Researcher: The target is an ATP synthase F1 delta/epsilon subunit N-terminal domain-containing protein from the Parcubacteria group: MKLGIYSLEKTLFEGDAEKIIARTPLGEITVLDKHLPLISTLNGPSVDVIDKKEERTIIRISSGFLEVRPESEAIILAEEK

The starting nanobody, numbered sequentially along its chain, is: QVQLVESGGGLVQAGGSLRLSCAASGRTISDYAMGWFRQAPGKEREFVAVVNYDGTGTDYAHSVKGRFTISRDNAKNTVYLQMNSLKPEDTAVYYCAVLNFRLGEPAYVYWGQGTQVTVSS

This is the structural model for those sequences.
């Protein structure tokens, strides 16, 4: 899936992701490719991005919003930690 | 440029209801997530509710879940917040927001002017 993670000031991540691991007020969620559309608030401490090579990138955040759109696009607007 | 104008605020007794409206102009909002935020005196602005671009997904702050409902009417370029079972702690200025974060575009939040909600006990 295509993933962008942004703060109001800069791009924190852009790239392809196989898996996104994030934390909501209700608990940890894992977003895979072809996930149904959703919007959710996020808590810290991080968003973990796993790519096709199984390499993990950890983006530290304090809070944010996750939107999953049709056609395998995911966008996070985040406040950096 | 987008302009957001909130309306529907006012004074209400605890347990009452209000419906806030946010009319957008200058740009259609059908491609953006929209949110409601609030700021009480002496506090930081806090998240209340968010709705995705087509209205099919929503999320809420824990303190308002089950009492407040966000919705949108893209044909009217308008977002709503239905507030039920109001409590004195809901007293704040309520702001509508465009959450402009799309792939390949600069991210920003565009704010409305706010509408006062006062809940008396």
């Amino acid at each position: 899936m295509k993933l962008g993670i942004y703060s109001l000031e800069k791009t924190l991540f852009e790239g392809d992701a196989e898996k996104i691991i994030a934390r909501t007020p209700l608990g940890e969620i894992t977003v895979l490719d072809k996930h149904l559309p959703l919007i959710s608030t996020l808590n810290g401490p991080s968003v973990d991005v796993i790519d096709k090579k199984e390499e993990r990138t950890i983006i530290r955040i304090s809070s944010g919003f996750l939107e999953v759109r049709p056609e395998s696009e995911a966008i996070i607007l985040a406040e950096e930690k | 440029q987008v302009q957001l104008v909130e309306s529907g605020g006012g004074l209400v007794q605890a347990g009452g209801s209000l419906r806030l409206s946010c009319a957008a102009s200058g740009r259609t909002i059908s491609d953006y997530a929209m949110g409601w935020f609030r700021q009480a005196p002496g506090k930081e602005r806090e998240f209340v509710a968010v709705v995705n671009y087509d209205g099919t997904g929503t999320d809420y702050a824990h303190s308002v879940k089950g009492r407040f409902t966000i919705s949108r009417d893209n044909a009217k370029n308008t977002v709503y917040l239905q507030m039920n079972s109001l409590k004195p702690e809901d007293t704040a200025v309520y702001y509508c927001a465009v959450l402009n974060f799309r792939l390949g575009e600069p991210a920003y939040v565009y704010w409305g002017q706010g509408t006062q909600v006062t809940v008396s006990s």

Where do they meet?

Modeller: Mostly on the target's strands. Binder F37, F47 and V50 cover target F65, CDR2 lies against target I39, S40, T41 and R69, and CDR3 reaches target Y6, I75 and L77. All structures and binding effects here are computed, with none measured in a laboratory.

Researcher: What does the binder replacement Y53W do?

Modeller: Predicted affinity is about the same. This CDR2 residue still rests on target R69 and P70, and a new hydrogen bond to the backbone of target E67 brings no evident benefit.

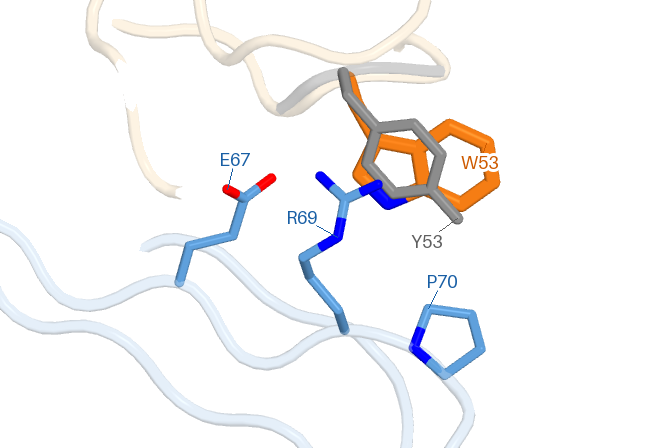
Y53W beside target E67, R69 and P70, with the old side chain gray, the new one orange and target residues blue. Throughout, dashed lines are the polar contacts of just the one model drawn; a bond that most other predictions lack is treated as absent in the text.

Researcher: And L103P, in CDR3?

Modeller: That candidate is predicted to bind more weakly, with no reliable placement. Leucine lies against target E73 and I75; proline is shorter and restricts the backbone, which may distort the loop.

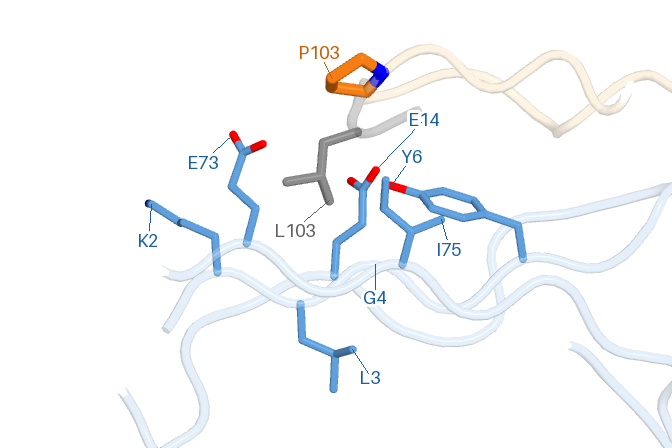
L103P near target L3, E73 and I75.

Researcher: What about R102H?

Modeller: It is predicted to be harmless. Arginine only grazes target Y6 and I75, as does histidine, which also brushes target R69. Binder A107 loses its packing on target Y6 without apparent cost.

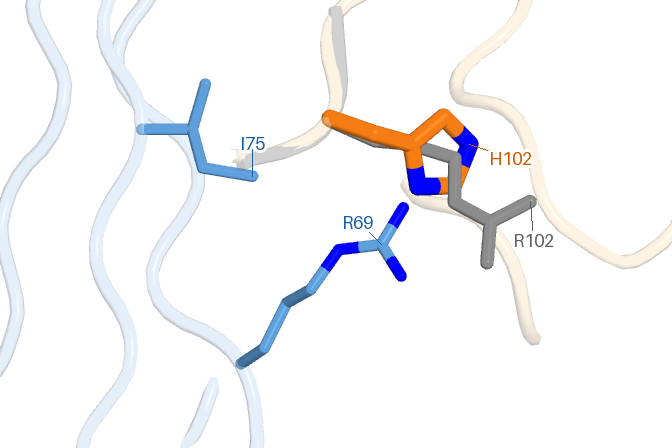
R102H with target R69 and I75.

Researcher: How does Y108N fare?

Modeller: The modelled interface is about as good as before. This CDR3 tyrosine skims target L8, while asparagine makes no lasting contact. Binder G104's hydrogen bond to the backbone at target Y6 also goes, so it seems dispensable here.

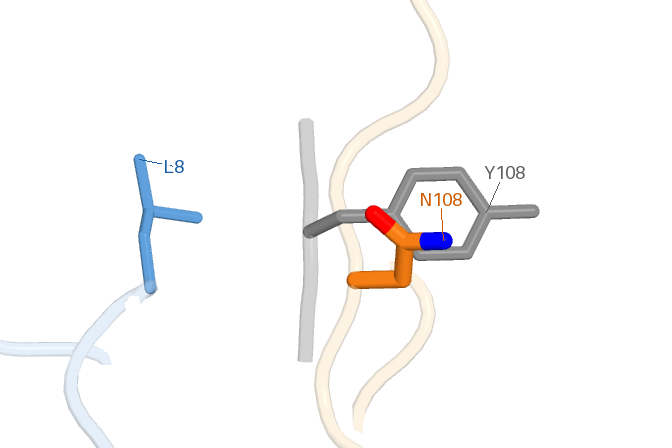
Y108N with target L8.

Researcher: And Y53W+A107V?

Modeller: Predicted binding holds level. Tryptophan again bonds to the backbone at target E67 and packs on P70, though no longer on R69. In CDR3, valine meets target Y6 as alanine does. The starting design remains the running best.

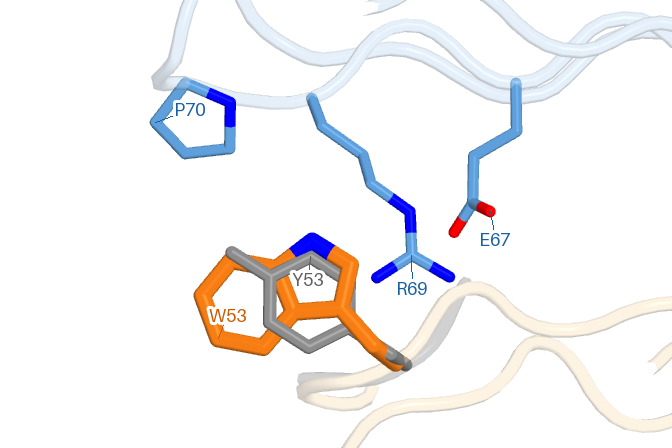
Y53W with target E67, R69 and P70.

Researcher: What happens with D31V, in CDR1?

Modeller: Predicted affinity hardly changes. The backbone hydrogen bond with target R69 survives, suggesting that it doesn't depend on aspartate's charge.

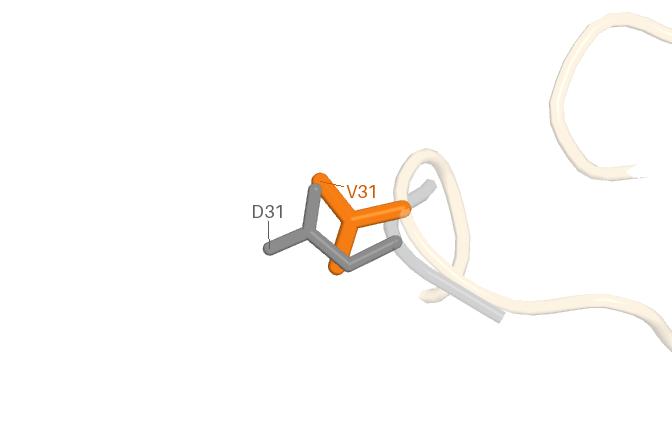
D31V, with no target residue close enough to draw.

Researcher: And D31Q+A107Y?

Modeller: The modelled interface deteriorates, and the pose becomes uncertain. Tyrosine may be too bulky where alanine meets target Y6, but glutamine could also disturb the bond with target R69.

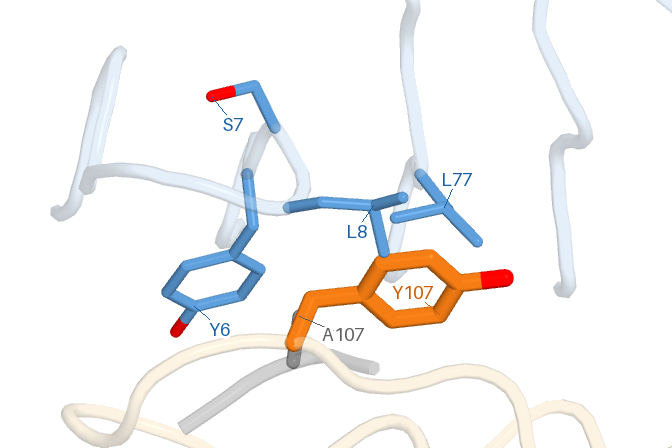
A107Y laid onto the earlier pose, near target Y6, S7, L8 and L77.

Researcher: What about N52S+G57V, both in CDR2?

Modeller: This candidate is predicted to bind more tightly and becomes the running best. Glycine scarcely reaches target I39, whereas valine sits against target P37, L38 and I39, plausibly burying that nonpolar patch. Serine has only glancing contact with target I39 and E67, where asparagine packs on I39. The pair alone cannot apportion credit.

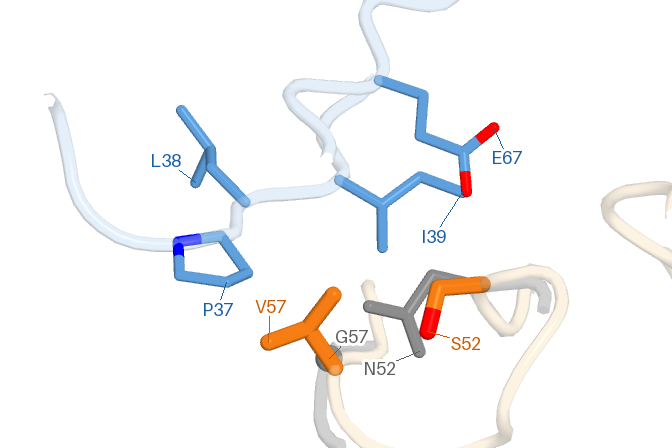
N52S+G57V with target P37, L38, I39 and E67.

Researcher: What if V57D follows?

Modeller: Predicted affinity is lower. Aspartate keeps target L38 and I39 but loses P37, and a charge probably suits this greasy surface poorly. Elsewhere, binder S52 settles against target I39 and binder L103 loses target L3.

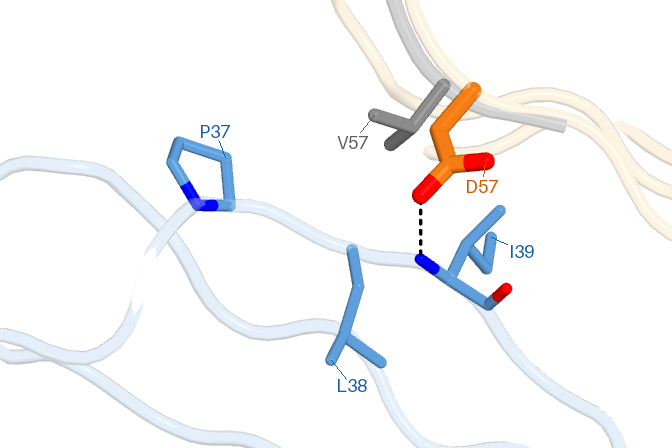
V57D with target P37, L38 and I39.

Researcher: And Y32S+D54S+E105Y, one in each CDR?

Modeller: The modelled interface improves greatly, making this the running best. The contacts offer little explanation. Position 32 gives up a faint touch on target R69, 54 has no steady partner either way, and 105 still just brushes target Y6. Binder F101 gains target I76, while binder A107 stops packing on target Y6. Removing two negative charges or reshaping the loops might matter, but no single replacement can be credited.

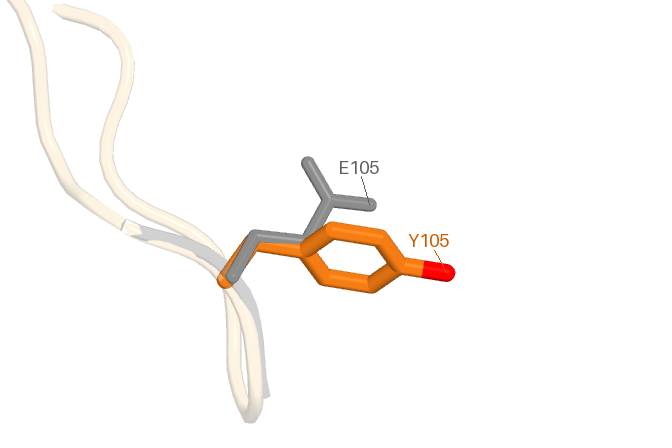
E105Y, with no target residue close enough to draw.

Researcher: How about S52Y?

Modeller: It is predicted to be very harmful, leaving no dependable pose. Serine by now sits against target I39, and there is probably no room for an aromatic ring.

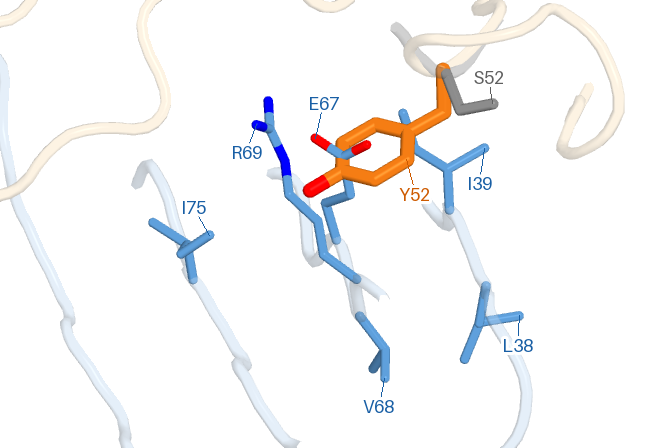
S52Y laid onto the earlier pose, near target I39, E67 and R69.

Researcher: And S52N?

Modeller: Predicted affinity is higher, and this becomes the running best. The original asparagine packs on target I39 as serine does, perhaps filling the space better without tyrosine's bulk. That points to G57V as the useful half of the earlier pair.

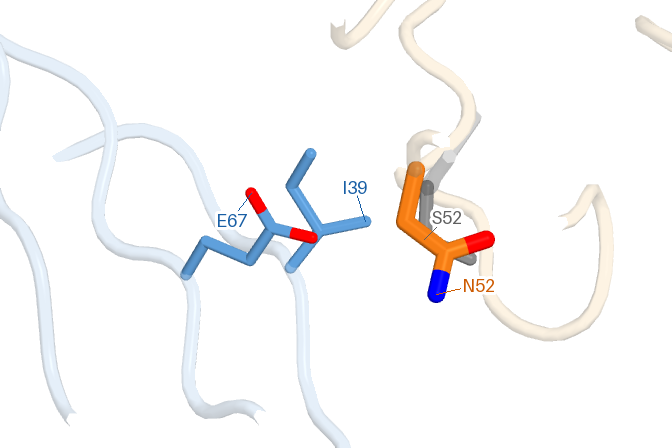
S52N with target I39 and E67.

Researcher: What does A33G+R102S+A107M do?

Modeller: The candidate is predicted to bind much more weakly, and its placement is doubtful. The original residues make only light contact: A33 in CDR1 with target I39, R102 with target Y6, R69 and I75, and A107 with target Y6, S7, L8 and L77. Glycine might loosen its loop or methionine crowd the interface; the cause is unresolved.

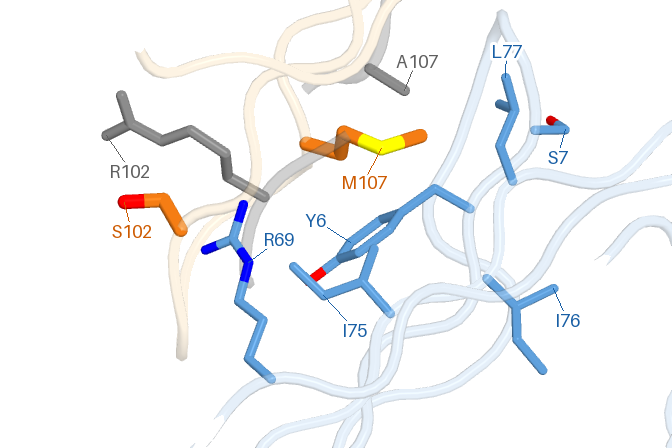
R102S and A107M near target Y6, R69, I75 and L77.

Researcher: And Y53F+L99A?

Modeller: The modelled interface deteriorates sharply, without a trustworthy pose. Position 53, against target R69, keeps a ring but loses its hydroxyl. In CDR3, L99 covers target F65, where alanine could leave a gap. Either might contribute.

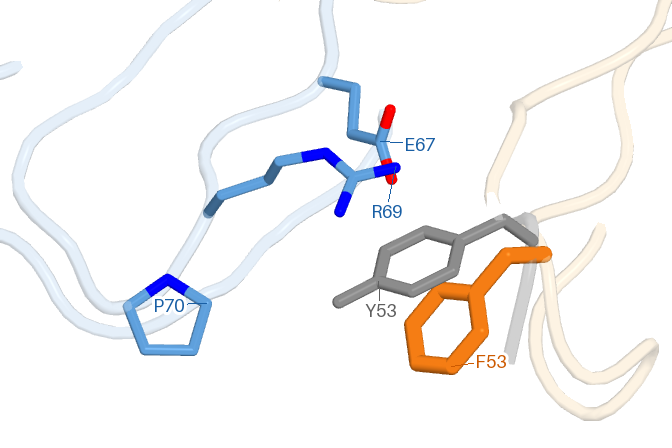
Y53F with target E67, R69 and P70.

Researcher: What about A107L alone?

Modeller: Predicted affinity is far lower. Leucine presses on target Y6 and L77, which alanine merely skims, but binder F101 loses target I76. The extra bulk may push CDR3 out of position. Valine's tolerance in an earlier background suggests there is only a little spare room.

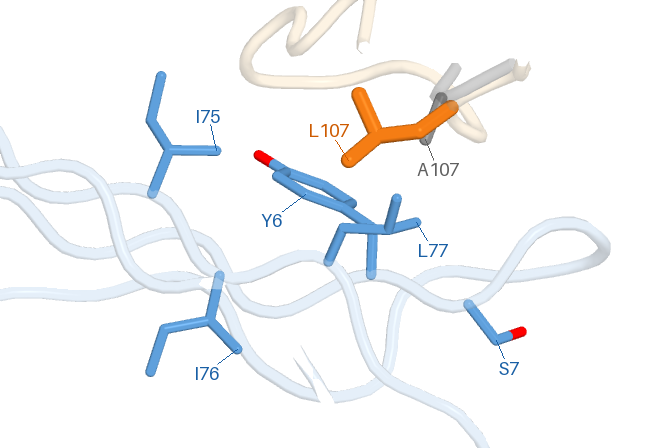
A107L with target Y6, I76 and L77.

Researcher: And F101N+V109I, both in CDR3?

Modeller: Together they are predicted to be harmful. Phenylalanine spans target F65, E67, I75, I76 and L77, while asparagine retains only I75. Isoleucine keeps target L8 and adds L77, and binder Y53 regains target P70. Losing the ring over a largely hydrophobic surface is the likelier cause, though it isn't isolated.

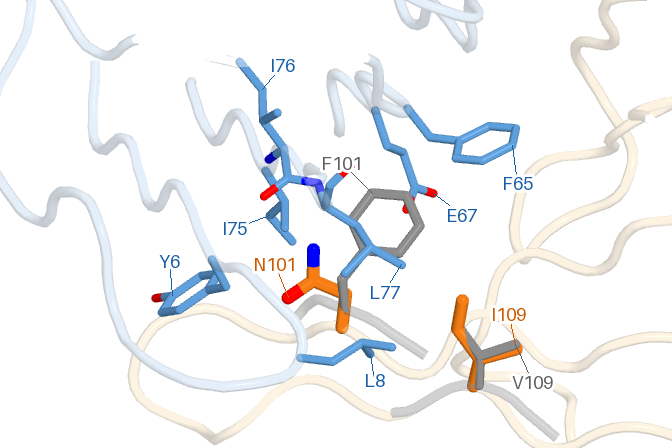
F101N+V109I with target L8, F65, I75, I76 and L77.

Researcher: How does V57M+D59L+F101L fare?

Modeller: It is predicted to bind far more weakly, with no convincing pose. Methionine may fit target P37, L38 and I39 differently, and leucine offers less surface than F101. In CDR2, D59 lies against target S40 and hydrogen-bonds to both the backbone and side chain of T41, which a leucine side chain cannot do. Their separate effects are unknown.

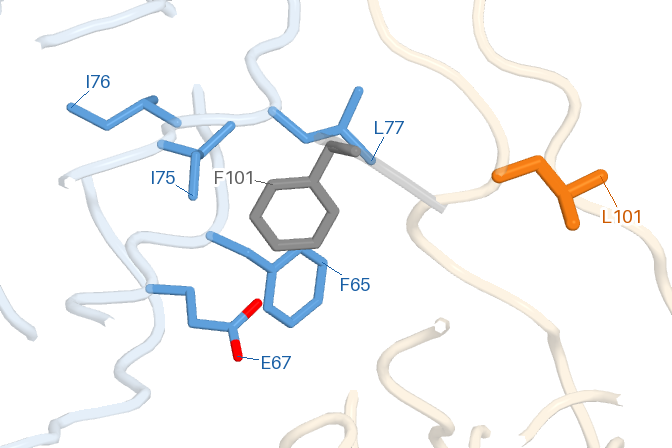
F101L laid onto the earlier pose, near target F65, I75 and L77.

Researcher: And D59K+Y105F?

Modeller: Predicted affinity is much lower, and the pose is again unreliable. Lysine cannot accept hydrogen bonds from target T41 as aspartate can. Y105 only grazes target Y6, so I suspect D59K more, though the lost hydroxyl could matter.

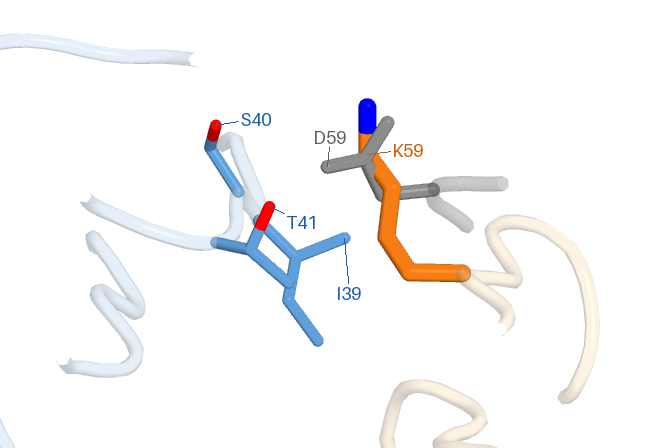
D59K with target I39, S40 and T41.

Researcher: Which design is best overall?

Modeller: The one carrying Y32S+D54S+G57V+E105Y, with N52 restored. It has a confidently modelled interface and is predicted to bind far more tightly than the start: QVQLVESGGGLVQAGGSLRLSCAASGRTISDSAMGWFRQAPGKEREFVAVVNYSGTVTDYAHSVKGRFTISRDNAKNTVYLQMNSLKPEDTAVYYCAVLNFRLGYPAYVYWGQGTQVTVSS

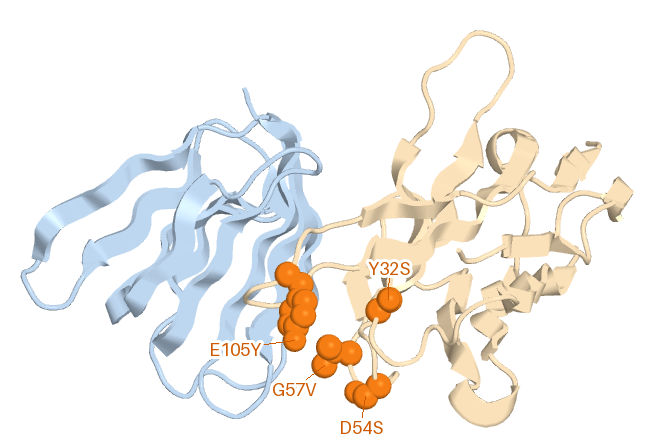
The final complex, with the target pale blue, the binder pale orange and side chains that differ from the start as orange spheres.

Researcher: So what does this target want from a binder?

Modeller: The predictions favor hydrophobic cover with a few polar anchors. Binder F37, F47, V50 and L99 surround target F65, the ring of F101 spreads across target I75, I76 and L77, and V109 meets target L8. Target P37, L38 and I39 suit a compact nonpolar residue such as V57, with asparagine preferred nearby at binder 52. Keep D59 for target T41, an aromatic residue at 53 for target R69, and L103 against target K2, L3 and E73. Binder S32, S54 and Y105 are favored as a set, despite little direct contact.

The predictions argue against aspartate at binder 57, proline at 103, tyrosine at 52 and bulk such as leucine at 107. Replacing D59, L99 or F101 also looks risky, although that evidence comes only from combined replacements.